Interviewer: What surface does this nanobody cover?

Designer: A patch of helices and loops on an NAD(P)H-hydrate dehydratase from Actinomycetota, mixing hydrophobic and charged side chains. All structures and binding effects here are computed estimates that experiments would have to confirm.

Interviewer: The target sequence is: MGMRTRLLAPIAPTSHKYLRGRVGIIAGSDKYPGAAVLCVGGARRGGAGYIKFFDTYSFDSNLFSNTPSRATNLVLQRYPDVVALRKFSSTDCDAIVVGSGSPKIRSIPFAPFTVLDSSAMKRASKVSKNSIIIMTPHEGEARELGFDTSDREECARKMAQEFSAYVVLKGAKTIIAARSGLLHVDKNGSSDLSTAGTGDILAGLIGSMLASWQPDSDEQIIEVIAYAVKAHGLAGKLAATQGLPVVATDILDALPKIFLKN

The starting binder is: EVQLQESGGGLVQAGGSLRLSCAASGRISSINRMGWFRQAPGKEREFVAEIKWGGSRTYYADSVKGRFTISRDNAKNTVYLQMNSLKPEDTAVYYCAAEAWFVWEFGYWGQGTQVTVSS

Both are numbered sequentially, without an antibody scheme. Each variant comes from the parent, the best design so far. What do G55P and W101F do?

Designer: The pair is predicted to be deleterious. The binder's Gly55 only grazes the target's Asp216, while Trp101, in CDR3, rests against Met1, Trp213, Pro215, Gln220 and Val224. The variant has no reliable pose, so its contacts can't explain the loss.

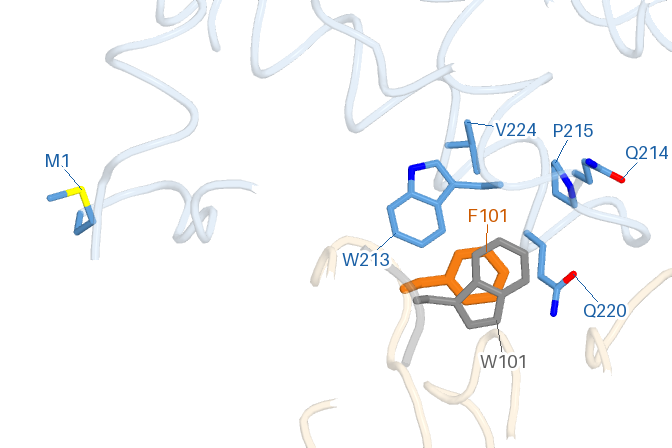
W101F near the target's Trp213, Pro215 and Gln220, with the old side chain gray, the new one orange and target residues blue. Dashes in these pictures mark polar contacts in a single prediction; the description keeps to bonds found in a majority of the models.

Interviewer: And R33F, in CDR1?

Designer: It outperforms in silico and becomes the parent. Arg33 hydrogen-bonds to the target's backbone at Leu19 and Ser212; Phe33 instead lies against the target's Arg20, which also gains a salt bridge with the binder's Glu50. An aromatic ring probably makes a better neighbor for that arginine than another positive charge.

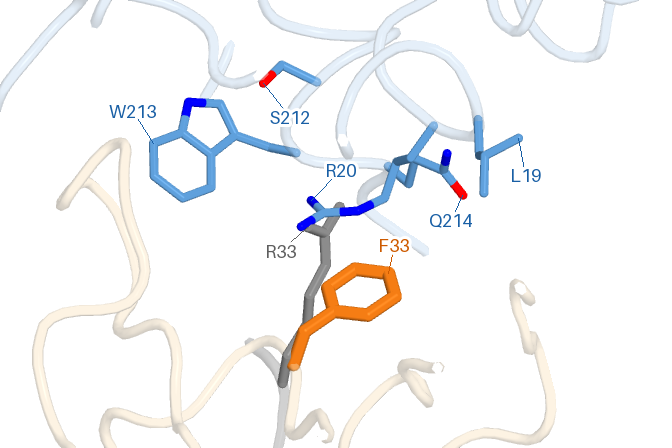
R33F with the target's Leu19, Arg20 and Ser212.

Interviewer: What about F102R?

Designer: That swap is predicted to be deleterious. Phe102, in CDR3, nestles among the target's Trp213, Glu223, Val224 and Tyr227. Arg102 keeps only Glu223, forming a salt bridge, and the pose moves. The charge pair apparently can't replace the hydrophobic contact.

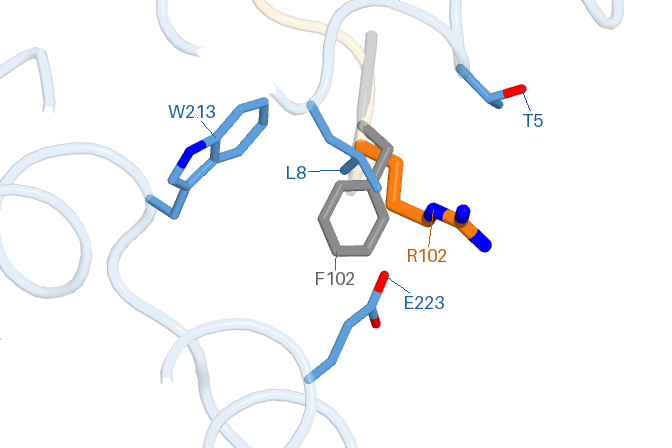
F102R near the target's Trp213 and Glu223, with the old binder laid onto the new pose.

Interviewer: How do W101L and V103I fare together?

Designer: They underperform badly in silico. In the parent, Trp101 covers the target's Trp213, Pro215 and Gln220, while Val103 brushes Ala9 and Trp213. No dependable pose emerges, leaving the cause unclear.

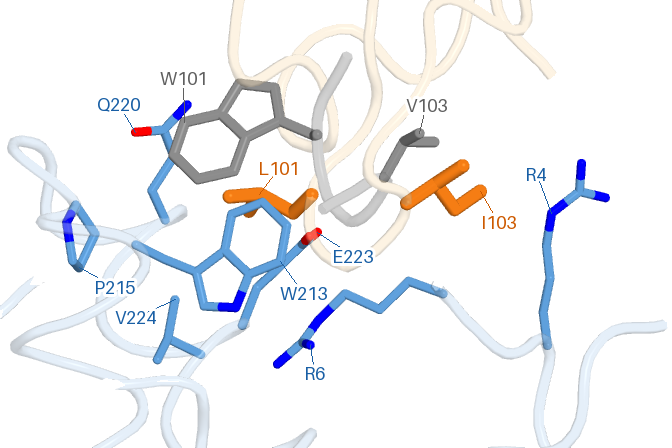
W101L and V103I with the target's Arg4, Trp213 and Gln220.

Interviewer: What happens with G107Q?

Designer: The prediction is deleterious. Neither residue at this CDR3 position makes lasting contact with the target, and the binder's Tyr59 even gains a hydrogen bond to Asp94. The contacts don't account for the result.

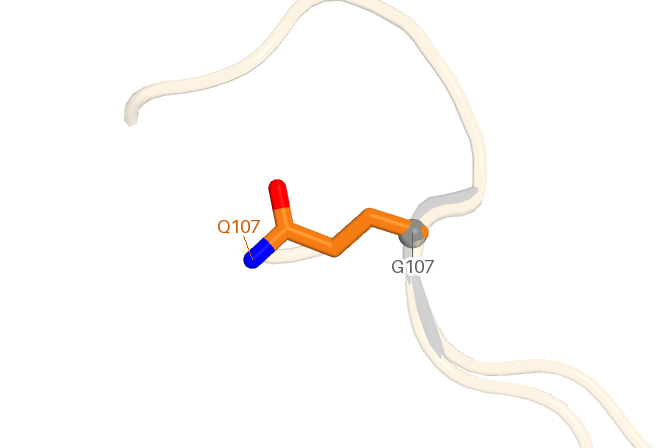
G107Q, with the old binder laid onto the new pose and no target residue close enough to draw.

Interviewer: Suppose F102R is paired with V103I?

Designer: This variant underperforms in silico. Arg102 again trades hydrophobic contacts for a salt bridge with the target's Glu223, and Ile103 merely skims Arg4. The binder's Asn32 and Arg57 also lose hydrogen bonds to Trp213 and Gln214.

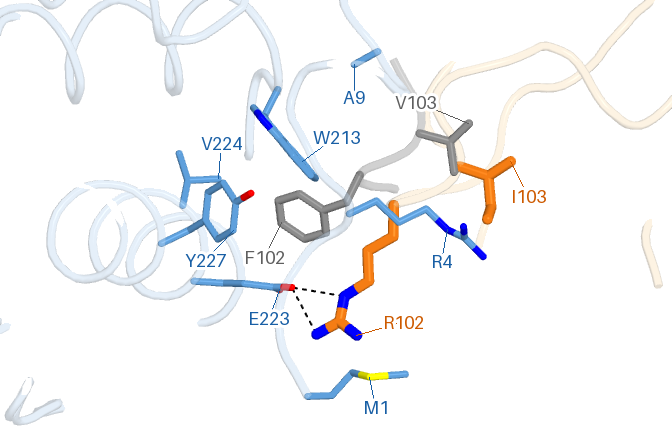
F102R and V103I with the target's Arg4, Trp213 and Glu223.

Interviewer: And F33N with Y59W?

Designer: They are predicted to be strongly deleterious. Asn33 hardly reaches the target's Arg20. In CDR2, Trp59 keeps tyrosine's contacts with Leu19 and Arg20, and touches Gln214 without the old hydrogen bond. Losing the ring at 33 may matter, but the swaps can't be separated.

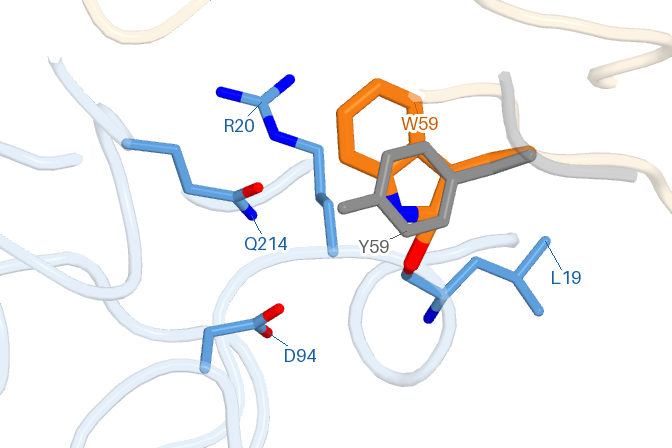
Y59W with the target's Leu19, Arg20 and Gln214.

Interviewer: What does W101L do alone?

Designer: It underperforms in silico, though less than with V103I. Leu101 retains the target's Trp213 and Gln220 but loses Pro215. The binder shifts, and its Phe33 leaves Arg20. Tryptophan's broad ring probably helps seat the whole nanobody.

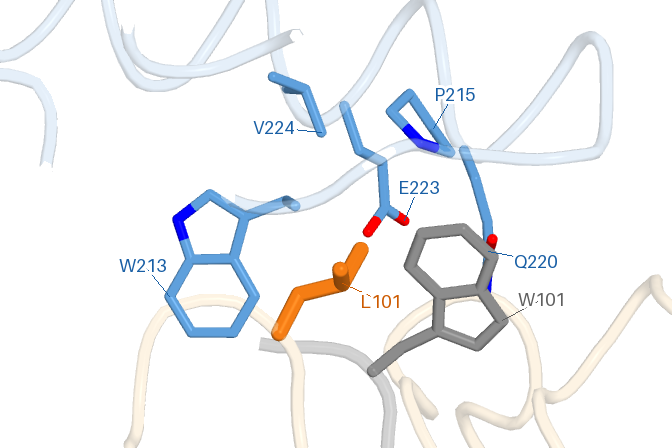
W101L with the target's Trp213, Pro215 and Gln220.

Interviewer: How about F33L and R57F?

Designer: Together they are predicted to be deleterious. Leu33 loses the target's Arg20, while Phe57, in CDR2, gives up arginine's contact and hydrogen bond with Gln214. The pose shifts and neither finds a stable partner, so hydrophobicity alone seems insufficient here.

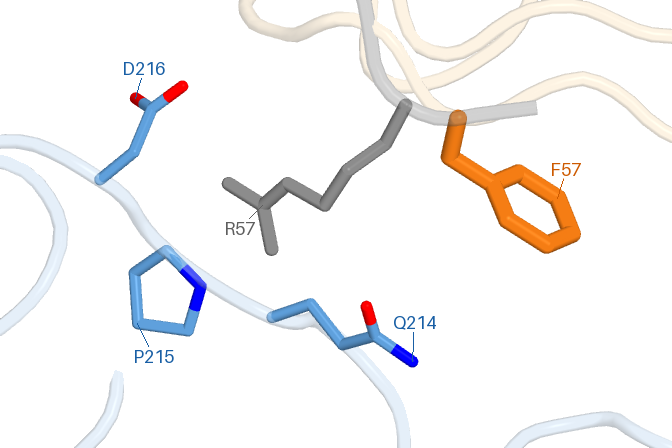
R57F with the target's Gln214, Pro215 and Asp216.

Interviewer: Where do W101H and F106Y lead?

Designer: To a variant that underperforms in silico. His101 hydrogen-bonds to the target's Asp216 and Gln220 but abandons Trp213 and Pro215. Tyr106, in CDR3, has only glancing contact with His16, where phenylalanine sits snugly. The new polar bonds apparently don't repay the lost packing.

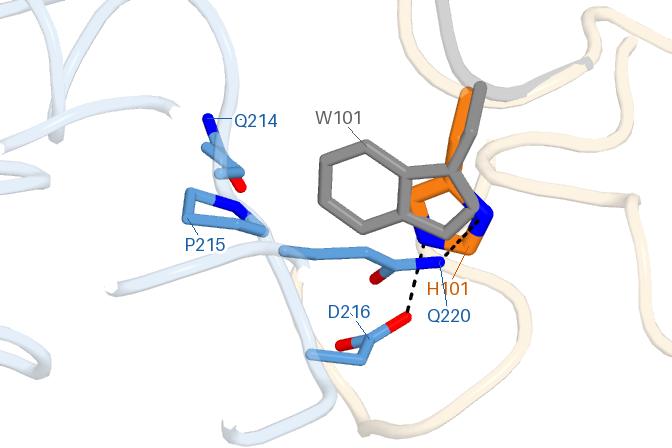
W101H near the target's Asp216 and Gln220, with the old binder laid onto the new pose.

Interviewer: What of N32K with W104F?

Designer: The predicted effect is severely deleterious. Asn32, in CDR1, bonds to the backbone of the target's Trp213. Trp104, in CDR3, fits among Ala9, Pro10, Ile11, Gly46, Gly47, Ser212 and Trp213. A smaller ring might underfill that space, but the variant's pose is too uncertain to tell.

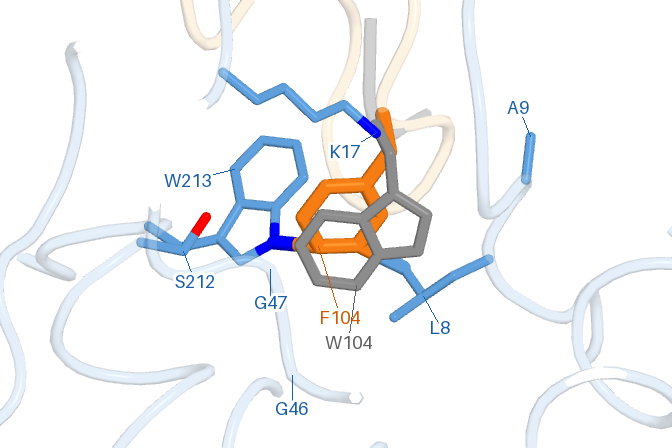
W104F with the target's Gly46, Gly47 and Trp213.

Interviewer: And R57K plus E105G?

Designer: This pair is predicted to be beneficial, and both swaps carry forward. Lys57 stays positive but only grazes the target's Gln214, to which arginine hydrogen-bonds. In CDR3, Gly105 drops glutamate's faint contact with Pro10. Nothing in these contacts explains the gain.

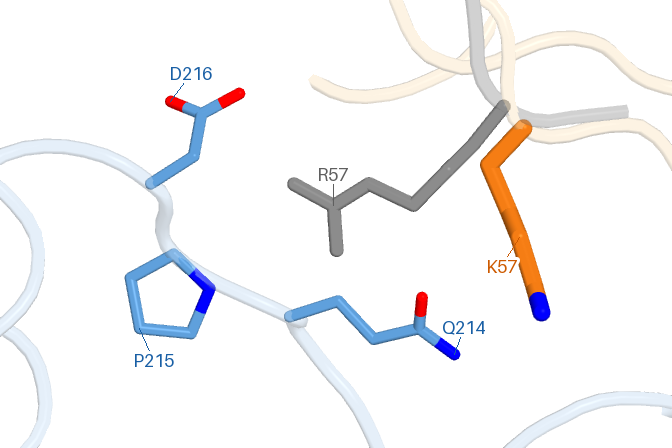
R57K with the target's Gln214, Pro215 and Asp216.

Interviewer: What comes of Y59L and F102L?

Designer: The variant outperforms in silico and takes over as parent. Leu59 gives up the target's Arg20 and Gln214, just brushing Tyr18. Leu102 keeps Trp213 and Val224 while releasing Glu223 and Tyr227. The binder's Trp101 now reaches Val224 and hydrogen-bonds to Glu223, and Val103's backbone bonds to Trp213. CDR3 may settle better around leucine, though neither swap is isolated.

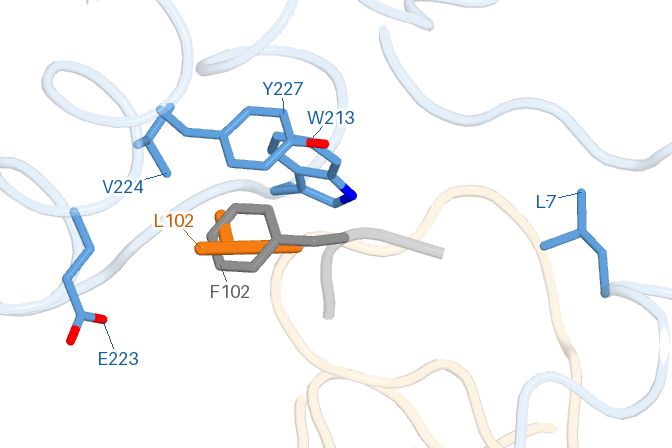
F102L with the target's Trp213, Glu223, Val224 and Tyr227.

Interviewer: How do N32W and E99W turn out?

Designer: They underperform by a wide margin in silico. Asn32 loses the side chain that bonds to the target's Trp213 backbone, and Glu99, in CDR3, the charge that pairs with Arg20. Either could matter, but there is no trustworthy pose to inspect.

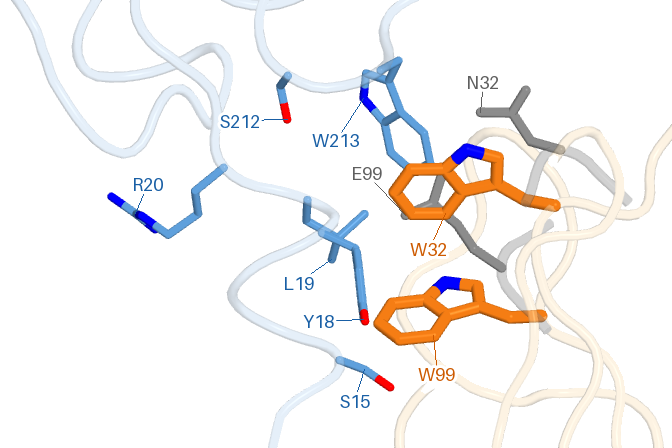
N32W and E99W with the target's Tyr18, Arg20 and Trp213.

Interviewer: And L102I with V103Q?

Designer: That combination is predicted to be deleterious. Ile102 keeps the target's Trp213 but exchanges Val224 for Glu223 and Tyr227. Gln103 preserves the backbone bond to Trp213 while losing valine's contact with Arg4. The binder's Trp104 also loses its hydrogen bond to Gly46's backbone, suggesting a disturbed loop.

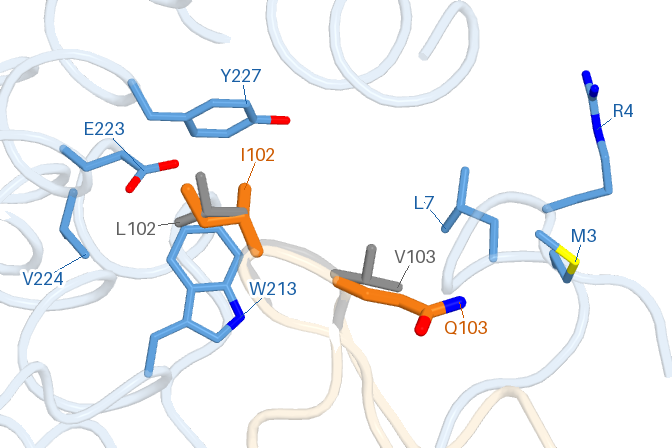
L102I and V103Q with the target's Arg4, Trp213 and Val224.

Interviewer: What about L102V and Y108P?

Designer: In silico, they underperform heavily. The shorter Val102 touches the target's Trp213 but not Val224, and the binder's Trp104 again loses its bond to Gly46. Position 108 makes no persistent contact either way, though proline could distort the base of CDR3.

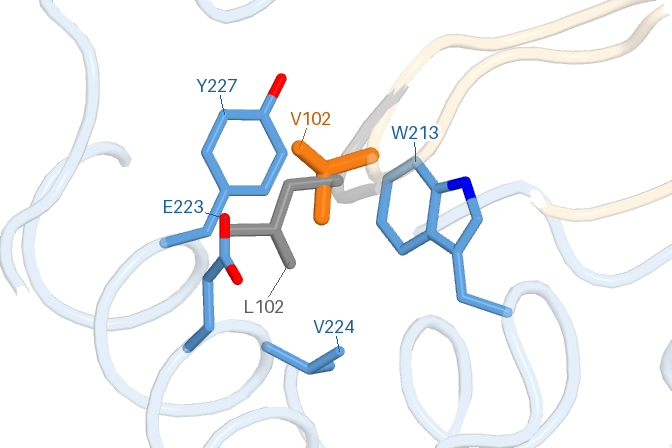
L102V with the target's Trp213 and Val224.

Interviewer: Which design is best overall?

Designer: The one carrying R33F, R57K, Y59L, F102L and E105G. It far outperforms the start in silico, with a confidently modelled interface.

Its sequence is: EVQLQESGGGLVQAGGSLRLSCAASGRISSINFMGWFRQAPGKEREFVAEIKWGGSKTLYADSVKGRFTISRDNAKNTVYLQMNSLKPEDTAVYYCAAEAWLVWGFGYWGQGTQVTVSS

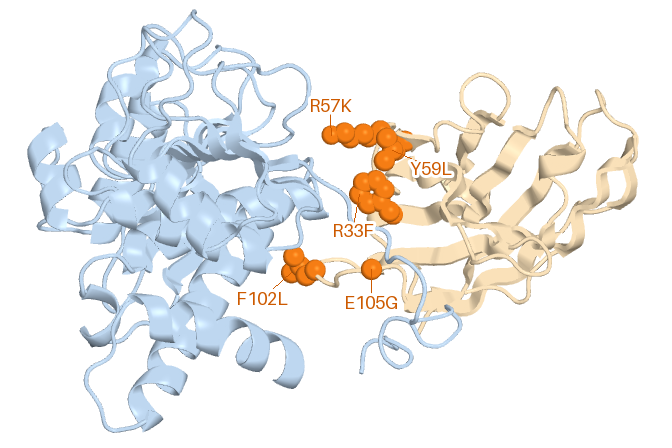
The final complex, with the target pale blue, the binder pale orange and side chains that differ from the start as orange spheres.

Interviewer: So what does this target want from a binder?

Designer: The predictions favor a hydrophobic CDR3 gathered around the target's Trp213: a broad Trp101, Leu102 reaching Val224, a compact Val103, and Trp104 against Gly46, Gly47, Met209 and Phe259. The target's Arg20 suits the binder's aromatic Phe33 and acidic Glu50 and Glu99, while Tyr18 meets the binder's Phe37, Phe47 and Phe106. Polar anchors complete the final model, with Asn32 bonding to the target's Trp213 backbone, Lys52 to the Gln214 backbone, and Lys57 pairing with Asp94.

The predictions disfavor arginine at binder positions 33 and 102, and a smaller residue at 101. With less certainty, since these swaps come in pairs, they also argue against bulky replacements for Asn32, shrinking Trp104, removing Glu99's charge or putting beta-branched side chains at 102.